The binder covered a mostly β-strand surface of a BIG2 domain-containing protein from Bacteroidales. Threonine, alanine and valine made up much of this face, with charged residues and short loops around it. The starting design, a 71-residue minibinder, lay against it with two helices.

Target sequence: MKKLNYLTGIFFLSLLFVACDKKDEPTPKLTMTPSSVEVKISEEATVKVSGGTTPYTVASADTTIATATVTASDVKVAGVKEGQTTITVTDKNKVQGSFTVKVTGEE

Starting binder: SPKKRRLIRILIRMIKELKESIDYYMNEYMEAIKNGEDEDEIEFLRDITLVNISNYISWIKVLIEQIKEAQ

Folding the sequences together gives this model.
């Protein structure tokens, strides 16, 4: 197999997955424990954030499905409507992590 | 319904917690300006206050919808 010789942009090499990858480099991101939760409508759950610089902010990708707030390192979520959404957490340095919330109904 | 009332109580509690965060960071922002702190810190305090306000508005809208559905 011929080696591709890229005399120009370094970005082009990064897109082709350089063959000298020794091991996965750690990517800065927050750790969510657990990384997914399932709650019923009107139930709450707590996800712990670690590996970041406080304070944190949170965002729900669909607030009609689930709401979220953060206090210190604890993200509290509440189920509003059946569905699935993602909660993204951002630290002081713009490092991010996320977890999935699945909301189920009893009826 | 009992389930709807429980959700409404949870939303009220979460909105109250958001209000407390807004008050805290707005005060930190005002103090940072008064003390002439670093511009990056002032900008950060402004930005986190605004994010919390945006979430507060969103959760109030969700609360209003749940109250209307409970009628």

All structures and binding verdicts here came from computation, not experiment. Each candidate was compared with its parent, the leading design at the time.

## Candidate 1

Substituting I to V at position 10, E to N at 17 and E to K at 41 gave a much poorer predicted binder. It could not be placed reliably, so its contacts were unknown. In the parent, I10 lay against target S42 and E44, E17 only grazed the target, and E41 formed a salt bridge with target K92. Lysine at 41 may have turned attraction into repulsion, though no substitution was isolated.

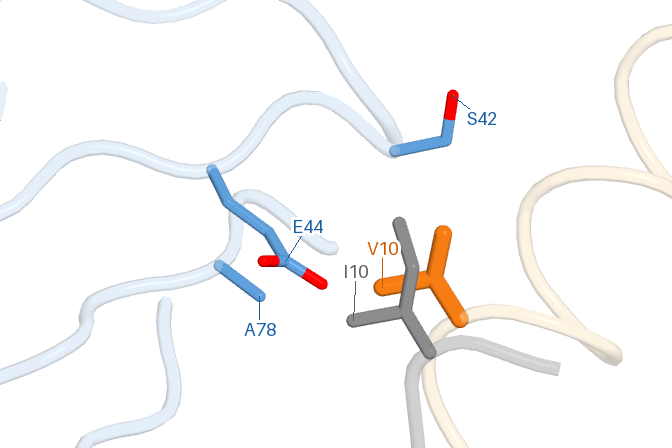
I to V at position 10 near target S42, E44 and A78, with the old side chain gray, the new one orange and target residues blue. Here and below, any dashes link polar atoms that lie close in one sampled model; some don't hold up in repeat predictions, and the text doesn't count them.

## Candidate 2

With R to K at position 13 and V to Y at 62, the design was a far poorer predicted binder. Its placement was uncertain. Binder R13 had paired with target E44, and binder V62 had rested on target T63 and V80. Lysine kept the charge but shortened the reach, while tyrosine added considerable bulk; either could have mattered.

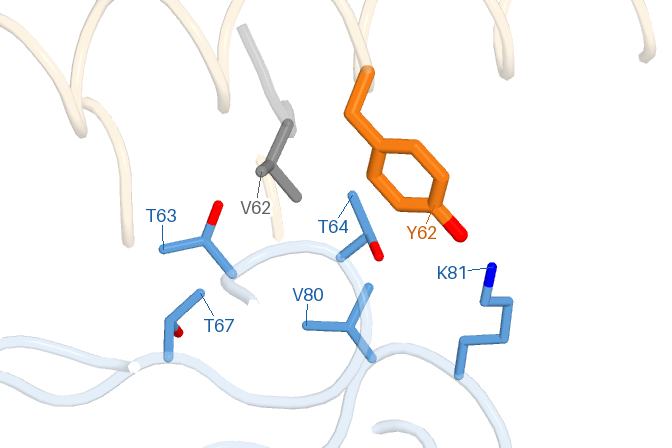
V to Y at position 62 near target T63, T67 and V80.

## Candidate 3

L to Q at position 11 made a poorer predicted binder. Glutamine replaced leucine's packing against target T67 with a hydrogen bond. Binder M14 shifted from target A68 toward K76 and V77, and binder R13 came near the like-charged target K76. The new bond apparently did not repay the lost nonpolar contact and these shifts.

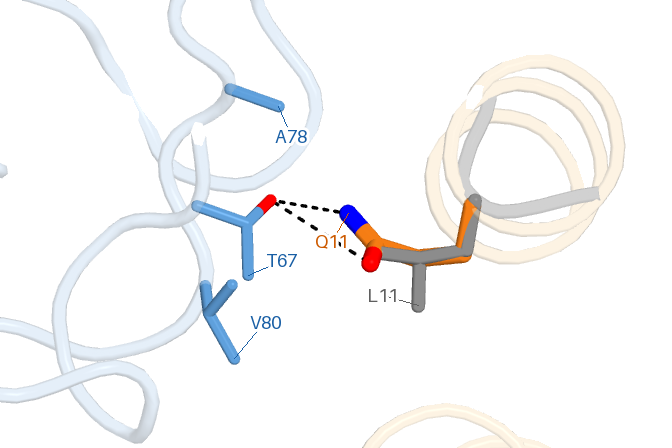
L to Q at position 11 beside target T67, A78 and V80.

## Candidate 4

The substitutions L to F at position 7, E to Q at 41 and F to W at 44 produced a much poorer predicted binder. No dependable binding arrangement emerged. The parent's L7 had touched target S42 and V80, and its F44 had covered target P55 and K92. Larger side chains may have fitted badly, and neutral glutamine could not keep the salt bridge to target K92.

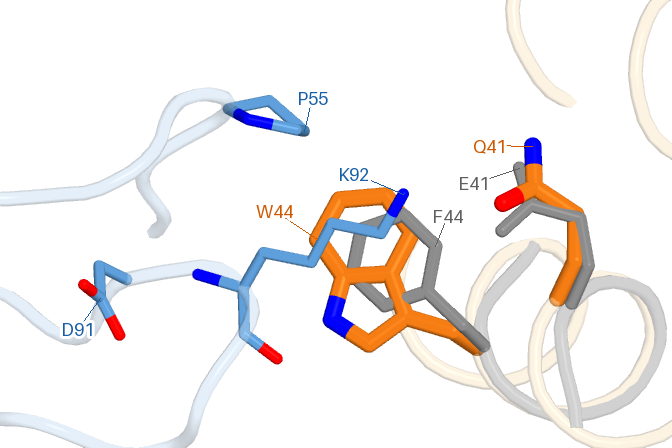
F to W at position 44 and E to Q at 41, laid onto the parent's pose near target P55, D91 and K92.

## Candidate 5

M to Q at position 14 yielded a better predicted binder, which became the parent. Methionine had lain across target T67, A68 and T69. Glutamine still touched both threonines and added a hydrogen bond to target T67. Threonine offers both a methyl and a hydroxyl, so a similarly sized side chain with a polar tip probably suited this spot.

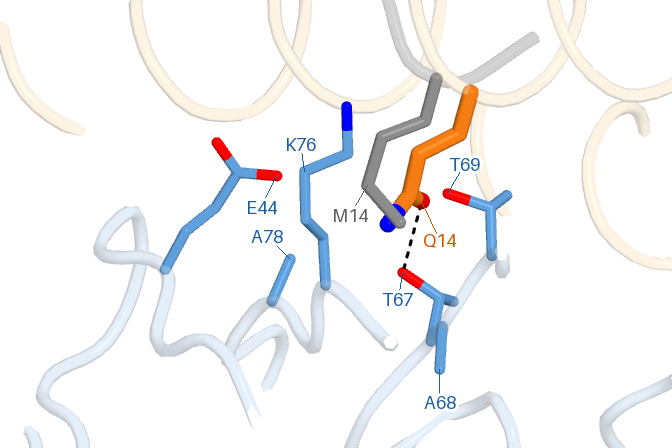
M to Q at position 14 beside target T67, A68 and T69.

## Candidate 6

Pairing K to R at position 3 with L to M at 18 left a poorer predicted binder. Binder K3 had hydrogen-bonded to the backbone of target G105; arginine instead reached the backbone of target E106 and touched target I41. Methionine, like leucine, only skimmed target T69. These contacts did not explain the decline.

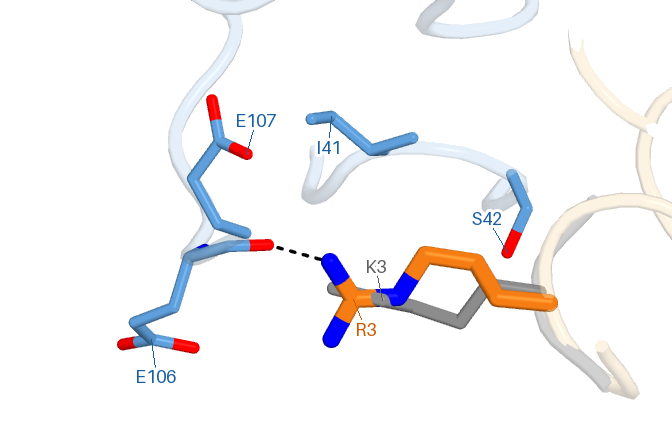
K to R at position 3 near target I41 and E106, with the parent laid onto the new pose.

## Candidate 7

A far poorer predicted binder resulted from F to E at position 44 and V to T at 62. It lacked a trustworthy pose. Binder F44 had met target P55 and K92, and binder V62 target T63. Both replacements were more polar, and the loss of nonpolar surface may have outweighed any attraction between glutamate and target K92.

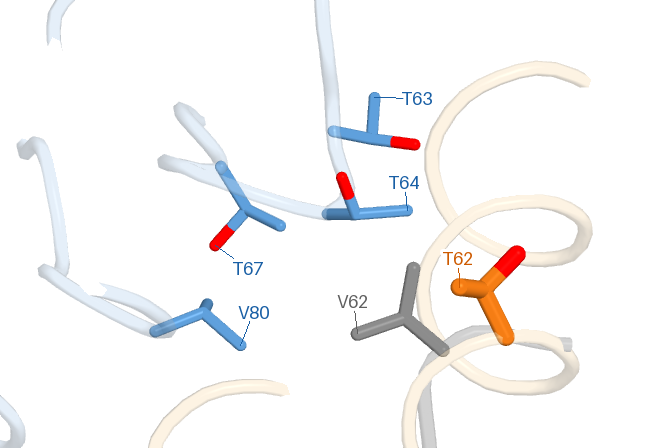
V to T at position 62 near target T63, T67 and V80.

## Candidate 8

Changing Q to Y at position 14, E to Y at 17 and D to S at 47 gave a poorer predicted binder. The parent's hydrogen bonds from Q14 to target T67 and from E17 to target T69 disappeared, although Y17 found the backbone of target V70. Serine lost aspartate's faint contact with target K94. The binder also sat differently, perhaps to accommodate the rings.

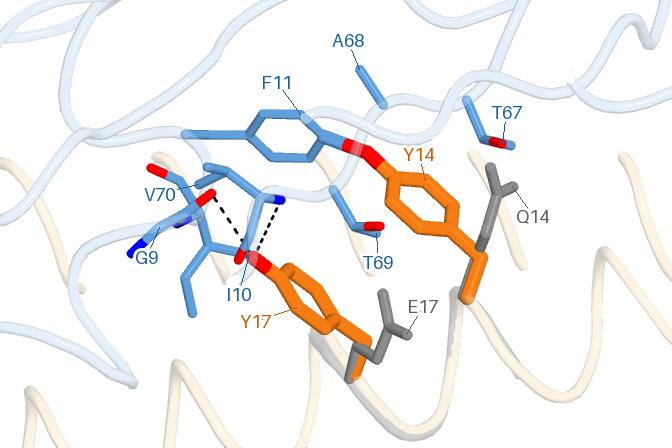
Q to Y at position 14 and E to Y at 17 near target T67, T69 and V70, with the parent laid onto the new pose.

## Candidate 9

Together, N to E at position 55 and W to V at 59 made a better predicted binder, and both were carried forward. Glutamate gave up asparagine's hydrogen bond to the backbone of target V58 and only brushed the surface. Tryptophan had spanned target T63, T67 and A68, whereas valine touched just T67. Lost contacts did not explain the gain, though removing a bulky ring may have let the helix settle.

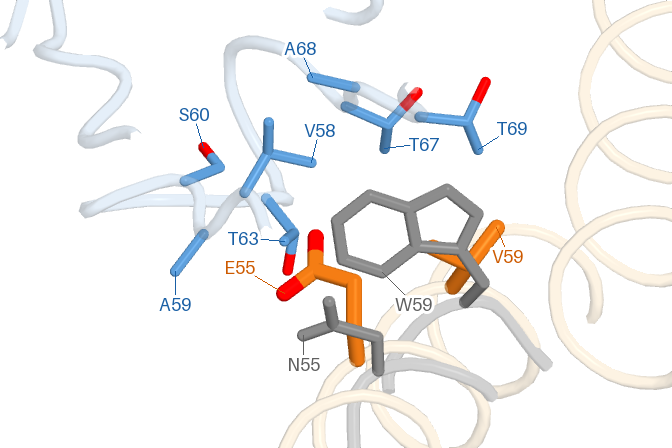
W to V at position 59 and N to E at 55 near target V58, S60, T63 and T67.

## Candidate 10

The candidate carrying L to Y at position 11, Y to F at 25 and E to T at 55 was a much poorer predicted binder. Binder Y11 touched target V80 instead of T67, and binder L7 lost its hold on that valine, suggesting crowding. Phenylalanine preserved the contact with target P55, while the shorter threonine grazed less of the target than glutamate had.

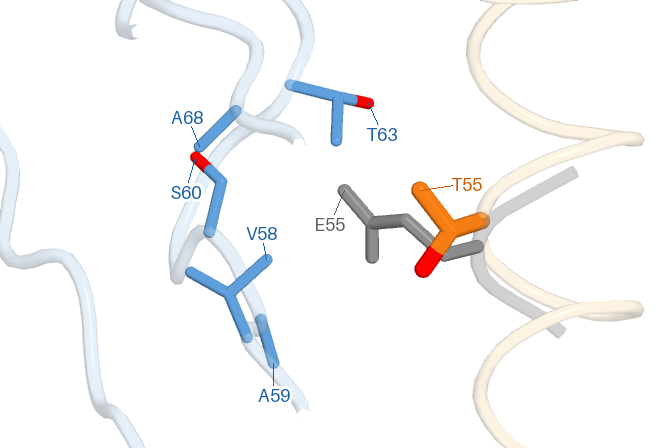
E to T at position 55 near target V58, S60 and A68.

## Candidate 11

L to Y at position 11, this time with V to Q at 62, made a far poorer predicted binder. Tyrosine reached both target T67 and V80, while glutamine kept target T63 but lost V80. The area around that target valine seemed to prefer compact aliphatic partners, though the two effects could not be separated.

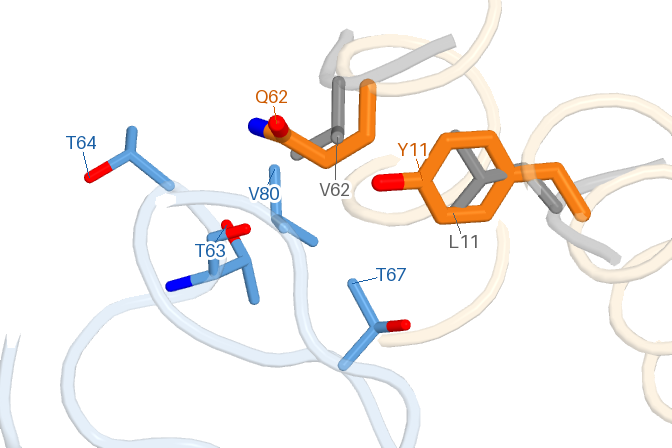
V to Q at position 62 and L to Y at 11 around target T63, T67 and V80.

## Candidate 12

Q to V at position 66 gave a predicted binder comparable to the parent, which was retained. Both side chains merely brushed target V80, so this position probably contributed little. A new backbone hydrogen bond between binder K3 and target S42 brought no evident benefit.

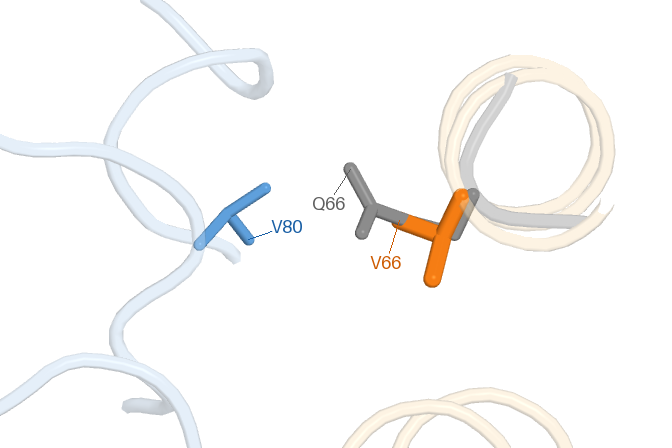
Q to V at position 66 near target V80.

## Candidate 13

Combining R to E at position 6, L to N at 7 and F to Y at 44 produced a much poorer predicted binder. Glutamate lost arginine's hydrogen bond to the backbone of target S42, asparagine lost leucine's contact with target V80, and binder I10 parted from target E44. Tyrosine kept phenylalanine's partners, so the first helix was the likelier source of trouble.

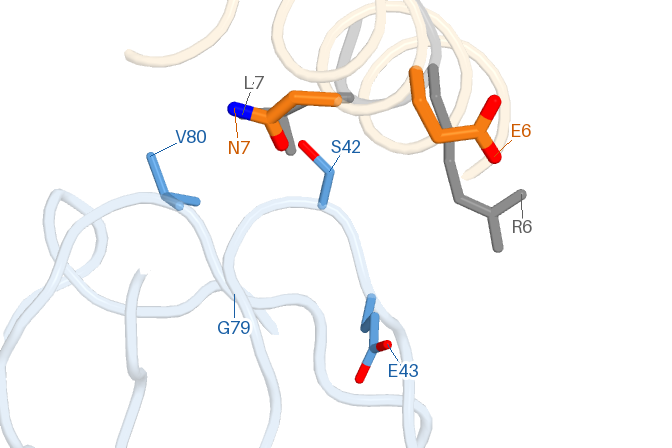
L to N at position 7 and R to E at 6 near target S42, E43 and V80.

## Candidate 14

K to M at position 4, L to F at 18 and V to A at 51 gave a better predicted binder, the new parent. Position 4 had no lasting target contact either way, while 18 stayed against target T69 and 51 against target T57. Elsewhere, binder E17 gained packing with target T69, binder D47 a salt bridge with target K94, and binder E55 a hydrogen bond to the backbone of target S60. The smaller alanine may have let the second helix approach more closely, but credit belonged to the set.

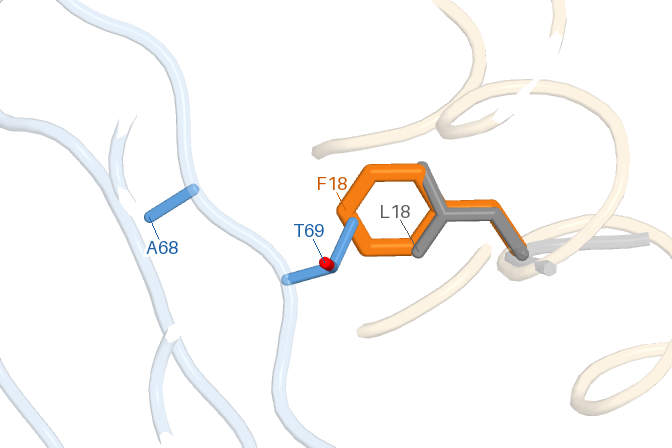
L to F at position 18 beside target A68 and T69.

## Candidate 15

On its own, E to G at position 17 made a poorer predicted binder. Glutamate had both leaned against target T69 and hydrogen-bonded to it, and glycine did neither. Glycine also tends to loosen helices, which may have added to the cost.

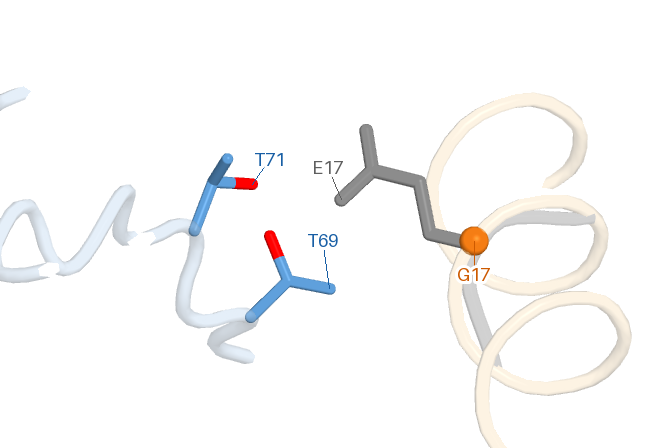
E to G at position 17 near target T69 and T71.

## Candidate 16

With A to S at position 51, the design was neither a better nor a poorer predicted binder, and the parent stayed. Serine sat against target T57 as alanine had, suggesting that a small side chain sufficed with or without a hydroxyl.

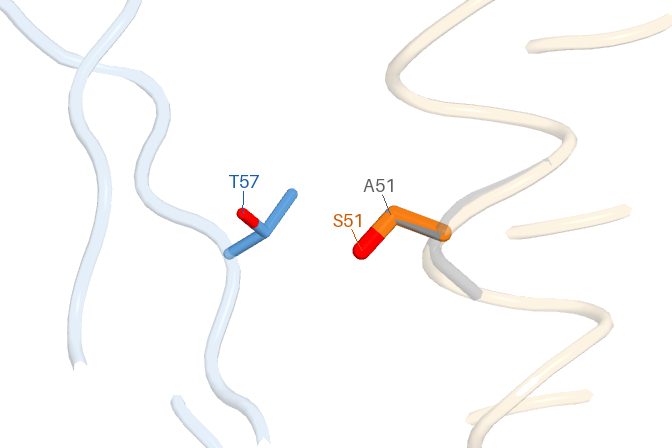
A to S at position 51 beside target T57.

## What the predictions favored

Candidate 14 was the best design overall, a far better predicted binder than the start, with a confidently modelled interface. It carried M4, Q14, F18, A51, E55 and V59.

Final binder: SPKMRRLIRILIRQIKEFKESIDYYMNEYMEAIKNGEDEDEIEFLRDITLANISEYISVIKVLIEQIKEAQ

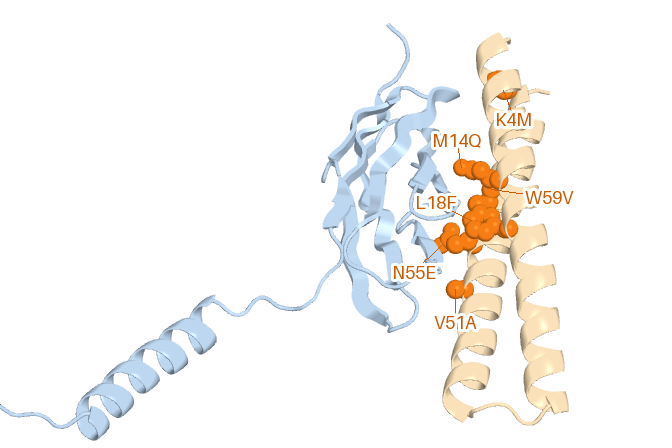
The final complex, with the target pale blue, the binder pale orange and side chains that differ from the start as orange spheres.

The predictions favored compact nonpolar side chains around target T63, T67 and V80, supplied by binder L7, L11, V59 and V62. Along the neighboring stretch, they favored hydrogen-bonding partners at binder 14 and 17: glutamine for target T67 and glutamate for target T69. Single substitutions supported L11, Q14 and E17 directly; most other preferences were inferred from combinations.

The favored design also set small A51 against target T57, F18 against target T69, and Y25, F44 and I48 around target P55. Its R6 and E55 bonded to the target backbone, while R13, E41 and D47 complemented target E44, K92 and K94. The predictions argued for avoiding glycine at binder 17 and glutamine at 11 and, less certainly, aromatic or polar replacements at 7, 11 and 62, replacement of F44, and loss of the negative charge at 41.